Scientist: The target is a cupin from Actinomycetota: MTAPDNPEIGPIGDRVLYEDEHVRIWEMILEPGQRSPLHHHENDYVVVVVEGDHVTVEPDEASEERSGDGYGSVVVEPGQSVFLHKGATEVAINSGVRRYRDIQVELLG

The starting binder is a nanobody: QVQLVETGGGLVQPGGSLRLSCTASGFSEEPEVFTWYRQAPGKQRELVAVIVVKPDVKNYTDSVRGRFTISRDNTKNMVYLQMNSLKPEDTAVYYCNVEAYDSWGQGTQVTVSS

A model of the two together, with the target as the first chain:
Amino acid sequence: MTAPDNPEIGPIGDRVLYEDEHVRIWEMILEPGQRSPLHHHENDYVVVVVEGDHVTVEPDEASEERSGDGYGSVVVEPGQSVFLHKGATEVAINSGVRRYRDIQVELLG
Amino acid sequence: QVQLVETGGGLVQPGGSLRLSCTASGFSEEPEVFTWYRQAPGKQRELVAVIVVKPDVKNYTDSVRGRFTISRDNTKNMVYLQMNSLKPEDTAVYYCNVEAYDSWGQGTQVTVSS
């Protein structure tokens, strides 16, 4: 055992804003220094940044995919949008000095 | 019991330097993200600096960039804020925090006055 097995896999965001048979839309807010719960992306998704300046992603060892470029750190700007493939299991960290808020659009089919 | 203890504050002349220290204890797992905040009288607490230990990321609010440096001593559970070229507007109580924990230490007063 490297670390205690404690991954209570949580949701990819804080709340669902909308859902139908095609998409599920989430909001996530992280204060500076805050870590998201460990979460797994079951679906391809689009991230739209609403506010923030810097995010770090920590992949879990069992992750099937790595978000972004498979490393930890990226500068973000409001309006920035990116398509990401499913499969990552990870924690997001607000490594900036501003509140981080994004909208995540899961593609369900 | 989680405890956050800030030390190193004091009275200093404009242009001077201070080094603040933060000890964070009582967390069940070793913290990976540390922040410094400050609060001037009558103002909201504001973020000053953040460090993510791995992959070693440091960021600063614009008003202190180039003057303040956040760092961590990996051999001790210590986080520092080196403050150079201090200005009167840096006068505040300084607080550290760990991964946005929902409580605060007593803070350490920094006063920059001629």

Colleague: All structures and outcomes here are model predictions, not experimental measurements.

Scientist: Numbering each chain sequentially, what does V33→M in the binder's CDR1 do?

Colleague: It is predicted to be very damaging. Valine rests against target G33 and I93, whereas with methionine the binder cannot be placed reliably. The longer chain may not fit there.

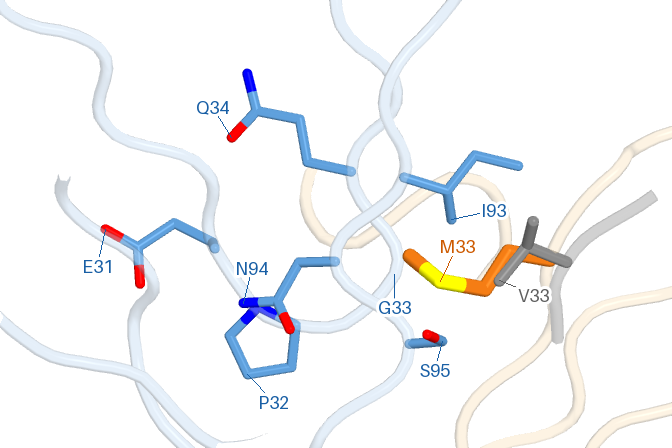
V33→M, overlaid on the earlier pose, with the old side chain gray, the new one orange and target residues, including G33 and I93, blue. Here and below, any dashes link polar atoms that lie close in one sampled model; only those that persist from model to model count as bonds in the text.

Scientist: What about P55→T in CDR2?

Colleague: That is computed to be unfavorable. Contact shifts from target T56 to Y71, while binder E32 loses its salt bridge to target R35 and binder V52 leaves target I93. A polar hydroxyl may suit this spot poorly.

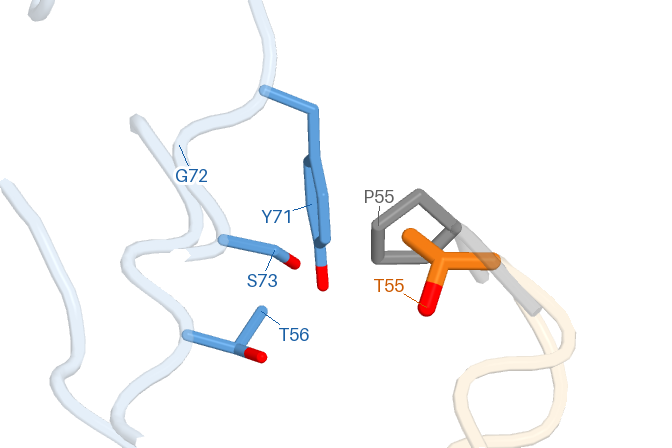
P55→T beside target T56 and Y71.

Scientist: And T35→I in CDR1?

Colleague: The prediction is unfavorable. Either residue only grazes target P32 and G33, but binder V33 and V50 lose contact with target I93 and G96, respectively. The added bulk perhaps displaces its neighbors.

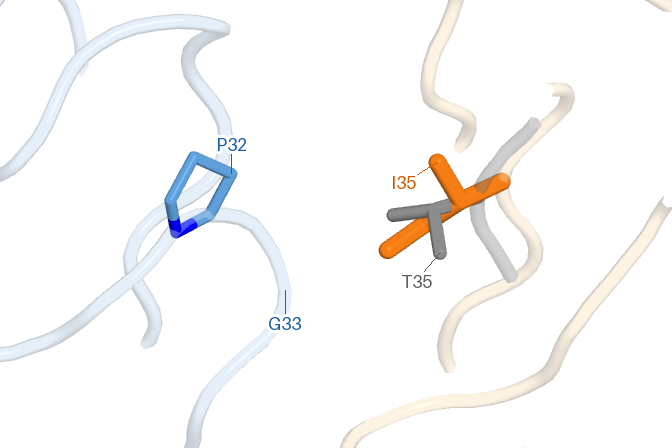
T35→I near target P32 and G33.

Scientist: How does Y101→G in CDR3 fare?

Colleague: It is predicted to be advantageous, and this design becomes the current lead. Neither residue has a lasting contact with the target, so the contacts don't explain the gain.

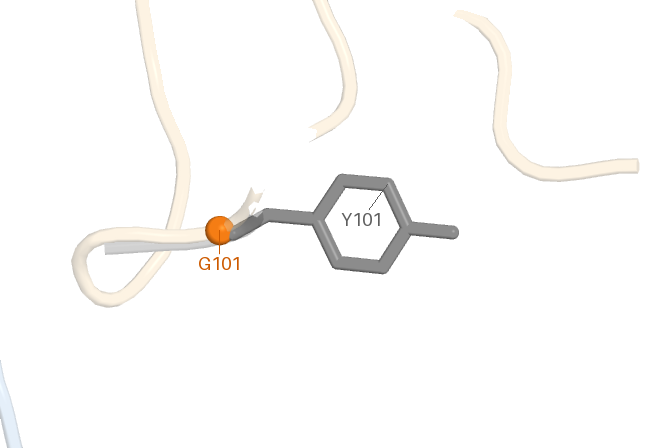
Y101→G, with no target residue near enough to show.

Scientist: What does V57→H in CDR2 do to that lead?

Colleague: It is computed to be strongly unfavorable. Valine lightly brushes target H54, T56, S73 and S95; histidine presses against H54 and hydrogen-bonds to it. Binder N59, though, gives up target H54 and its hydrogen bond to the S95 backbone, meeting V97 instead. The new bond seems to come at the cost of a more useful arrangement.

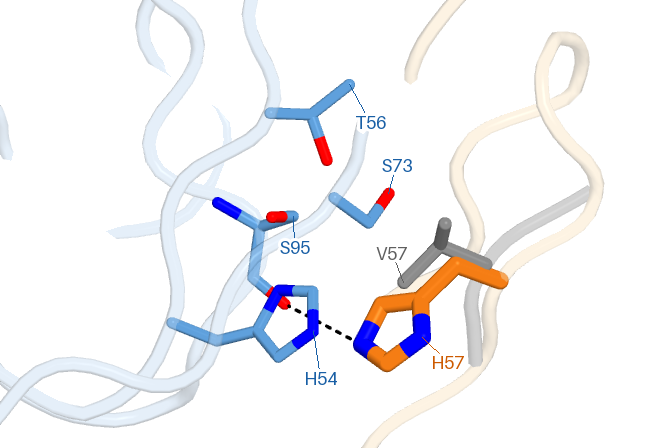
V57→H among target H54, T56, S73 and S95.

Scientist: And V57→L?

Colleague: Leucine is predicted to be damaging. It makes firmer contact with target H54 than valine does, but binder P55 comes off target T56. Its different shape may shift the loop.

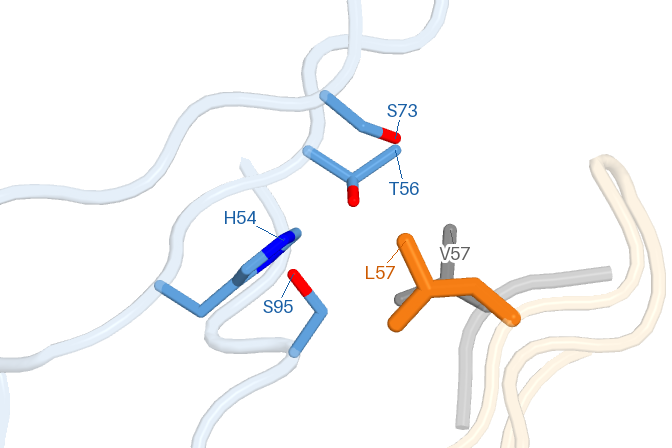
V57→L near target H54 and T56.

Scientist: What happens with E99→D in CDR3?

Colleague: The computed effect is highly unfavorable. Glutamate lies against target R35, while aspartate only skims R35 and G33, although binder E32 gains contact with that arginine. Since the charge is unchanged, the shorter reach is the likely problem.

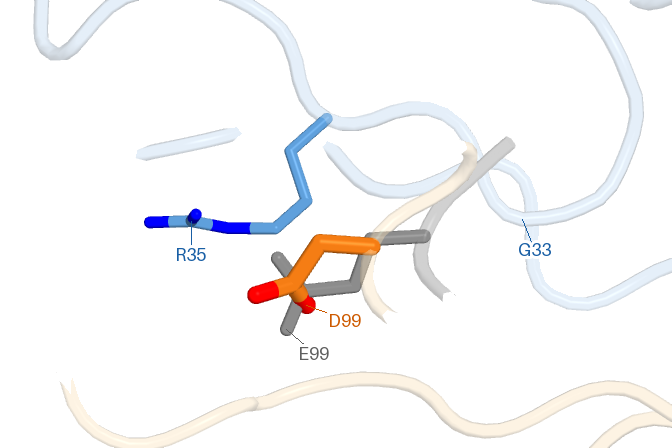
E99→D beside target G33 and R35.

Scientist: How about E32→Y in CDR1?

Colleague: That change is predicted to be damaging. Glutamate forms a salt bridge with target R35, despite sitting near the similarly charged target E58. Tyrosine hardly engages either, so it probably relieves a repulsion without replacing the attraction.

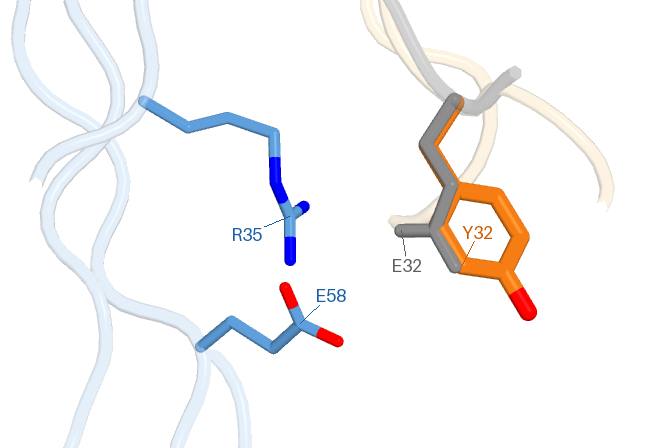
E32→Y near target R35 and E58.

Scientist: Back in CDR2, what does P55→G do?

Colleague: It is predicted to be tolerated, with no real gain, so the current lead keeps proline. Proline touches target T56 and Y71 here, and glycine holds neither. Those proline contacts appear dispensable.

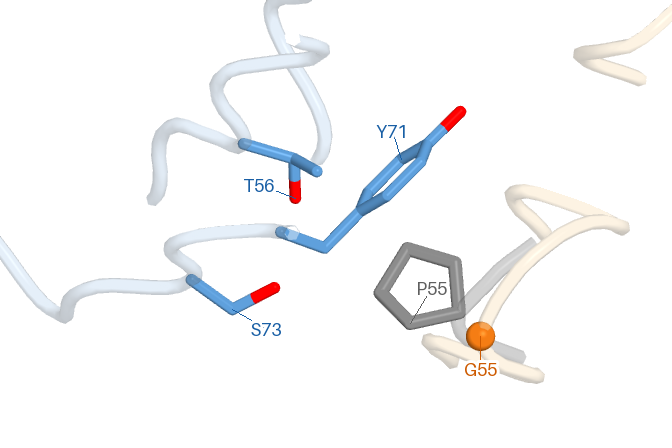
P55→G with target T56, Y71 and S73.

Scientist: And V50→L, also in CDR2?

Colleague: This one is computed to be neutral and isn't carried forward. Valine sits on target G96, while leucine reaches P32 and S95. Binder V57 also replaces N59 against target H54. There seems to be room for a slightly larger hydrophobic group.

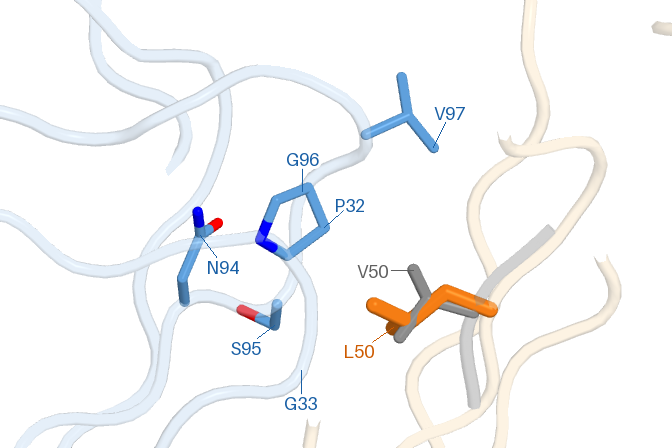
V50→L near target P32, S95 and G96.

Scientist: What about V50→A?

Colleague: Alanine is predicted to be severely damaging. No dependable pose emerges, so its contacts are unknown. A lone methyl may be too small to cover target G96 as valine does.

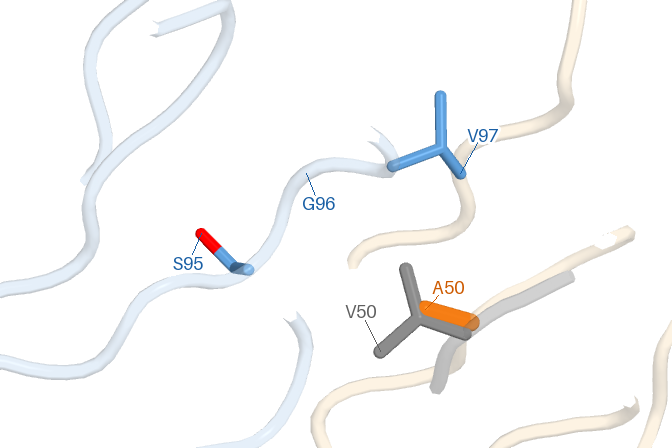
V50→A beside target S95, G96 and V97.

Scientist: How does E99→S in CDR3 turn out?

Colleague: It is computed to be strongly unfavorable. Glutamate's contact with target R35 dwindles to a light touch on R35 and G33, and binder V33 loses target I93. Serine is uncharged and, like aspartate, presumably too short.

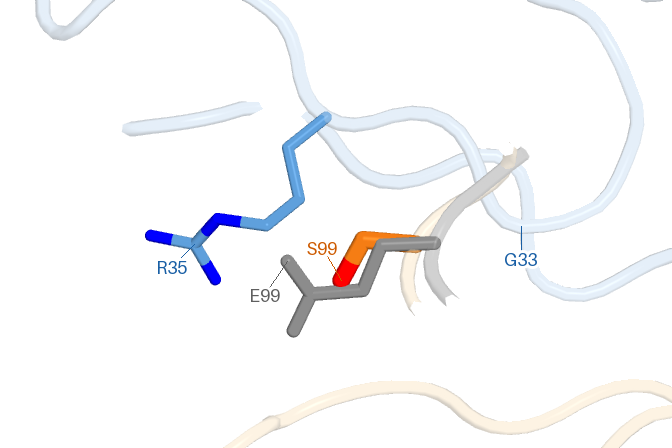
E99→S near target G33 and R35.

Scientist: And P55→V in CDR2?

Colleague: Valine is computed to be favorable, and joins Y101→G in the current lead. It keeps proline's contact with target Y71 but not T56. The similarly shaped threonine also meets Y71 yet does poorly, which suggests that a fully nonpolar side chain suits the aromatic ring better.

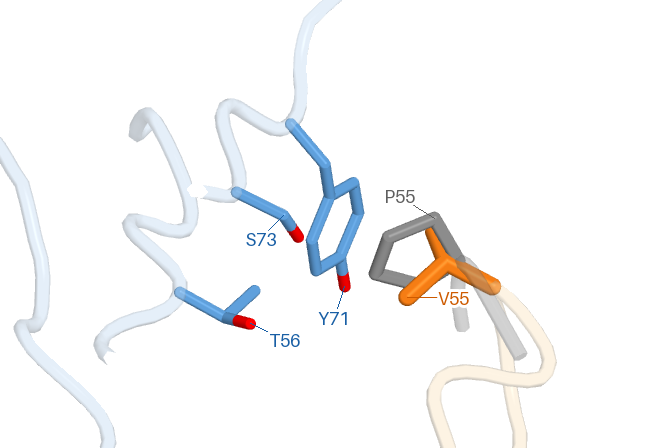
P55→V beside target T56 and Y71.

Scientist: What does N59→H do in the same loop?

Colleague: The prediction is that it is very damaging. Asparagine lies against target H54 and hydrogen-bonds to the S95 backbone; with histidine, the binder's placement is uncertain. The bulkier ring may be unable to reproduce that geometry.

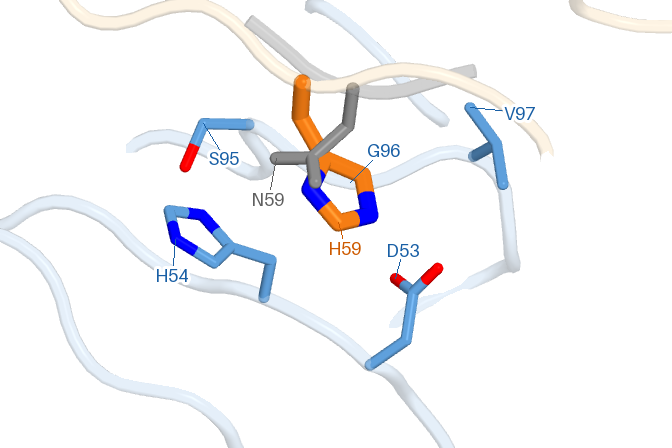
N59→H near target H54 and S95.

Scientist: How about V50→G in the binder?

Colleague: It is computed to be highly unfavorable. Glycine loses target G96 and finds no stable partner. Binder N59 and A100 pick up target G96 and G33, respectively, but binder E99 no longer lies against target R35. As with alanine, too little hydrophobic bulk is the likely cause.

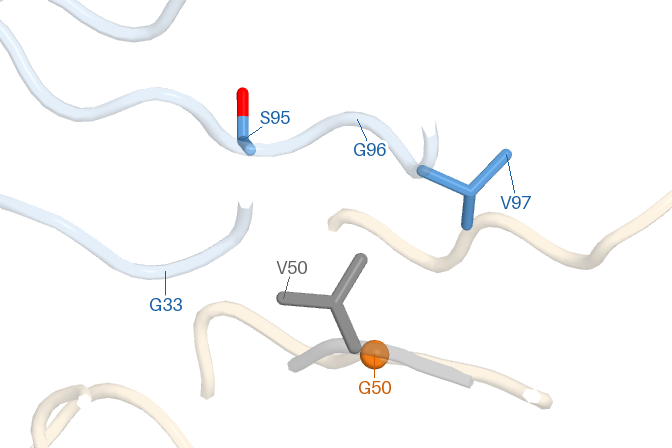
V50→G with target G33, S95, G96 and V97.

Scientist: And V57→I in CDR2?

Colleague: Isoleucine is predicted to be tolerated, leaving the current lead as it is. It firms up valine's faint contact with target T56. Unlike leucine and histidine, both branch at the beta carbon, which may preserve the loop's shape.

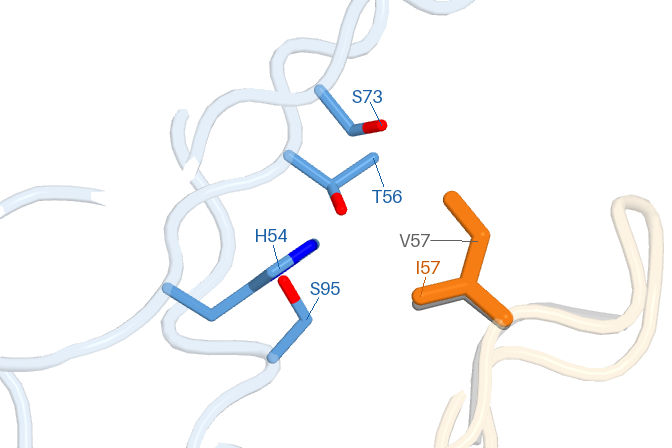
V57→I among target H54, T56, S73 and S95.

Scientist: What comes of V52→Y in that loop?

Colleague: That design is computed to be strongly unfavorable. Tyrosine retains valine's contact with target I93 and adds T56 and Y71, and gains elsewhere include a salt bridge from binder K54 to target E58. However, binder V33 and E99 stop resting on target I93 and R35, respectively. The large ring plausibly disturbs contacts worth more than those it adds.

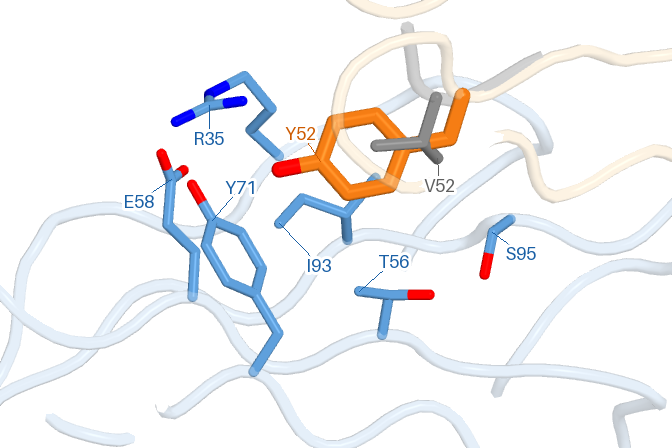
V52→Y near target T56, Y71 and I93.

Scientist: What about E32→K in CDR1?

Colleague: Lysine is predicted to be advantageous and enters the current lead. Glutamate's salt bridge to target R35 and hydrogen bond to Y71 give way to a salt bridge with target E58. Lysine also lies along both E58 and R35, despite sharing the arginine's charge. The new pairing and closer fit probably outweigh that repulsion.

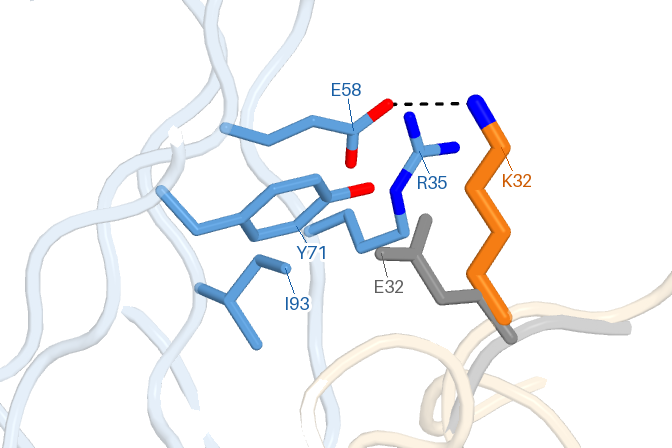
E32→K beside target R35, E58 and Y71.

Scientist: Which design is best overall?

Colleague: E32→K/P55→V/Y101→G, which is computed to be far more favorable than the start and has a confidently predicted interface: QVQLVETGGGLVQPGGSLRLSCTASGFSEEPKVFTWYRQAPGKQRELVAVIVVKVDVKNYTDSVRGRFTISRDNTKNMVYLQMNSLKPEDTAVYYCNVEAGDSWGQGTQVTVSS

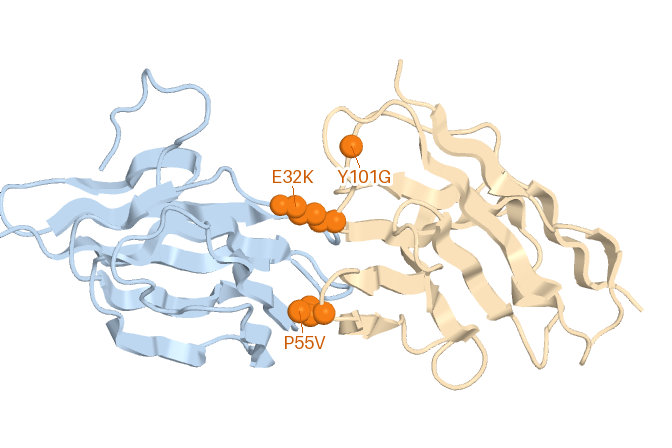
The final complex, with the target pale blue, the binder pale orange and the side chains of E32→K/P55→V/Y101→G as orange spheres.

Scientist: So what does this target want from a binder?

Colleague: The predictions favor compact hydrophobic side chains: binder V33 and V52 against target I93, valine or leucine at binder position 50 by target S95 and G96, and binder V55 against target Y71. Framework L47 covers target P32 and V97, and binder A100 meets target Q34, though neither is varied.

Among polar residues, they favor binder N59 bonding to the target's S95 backbone, binder E99 reaching target R35, and binder K32 pairing with target E58. Glycine is preferred to tyrosine at binder position 101, for no evident reason.

In the binder, they argue against more bulk at 33, 35, 52 or 59, shorter side chains at 50 or 99, tyrosine at 32, threonine at 55, and leucine or histidine at 57, where valine or isoleucine serves. Extra contacts tend not to help when they displace established ones.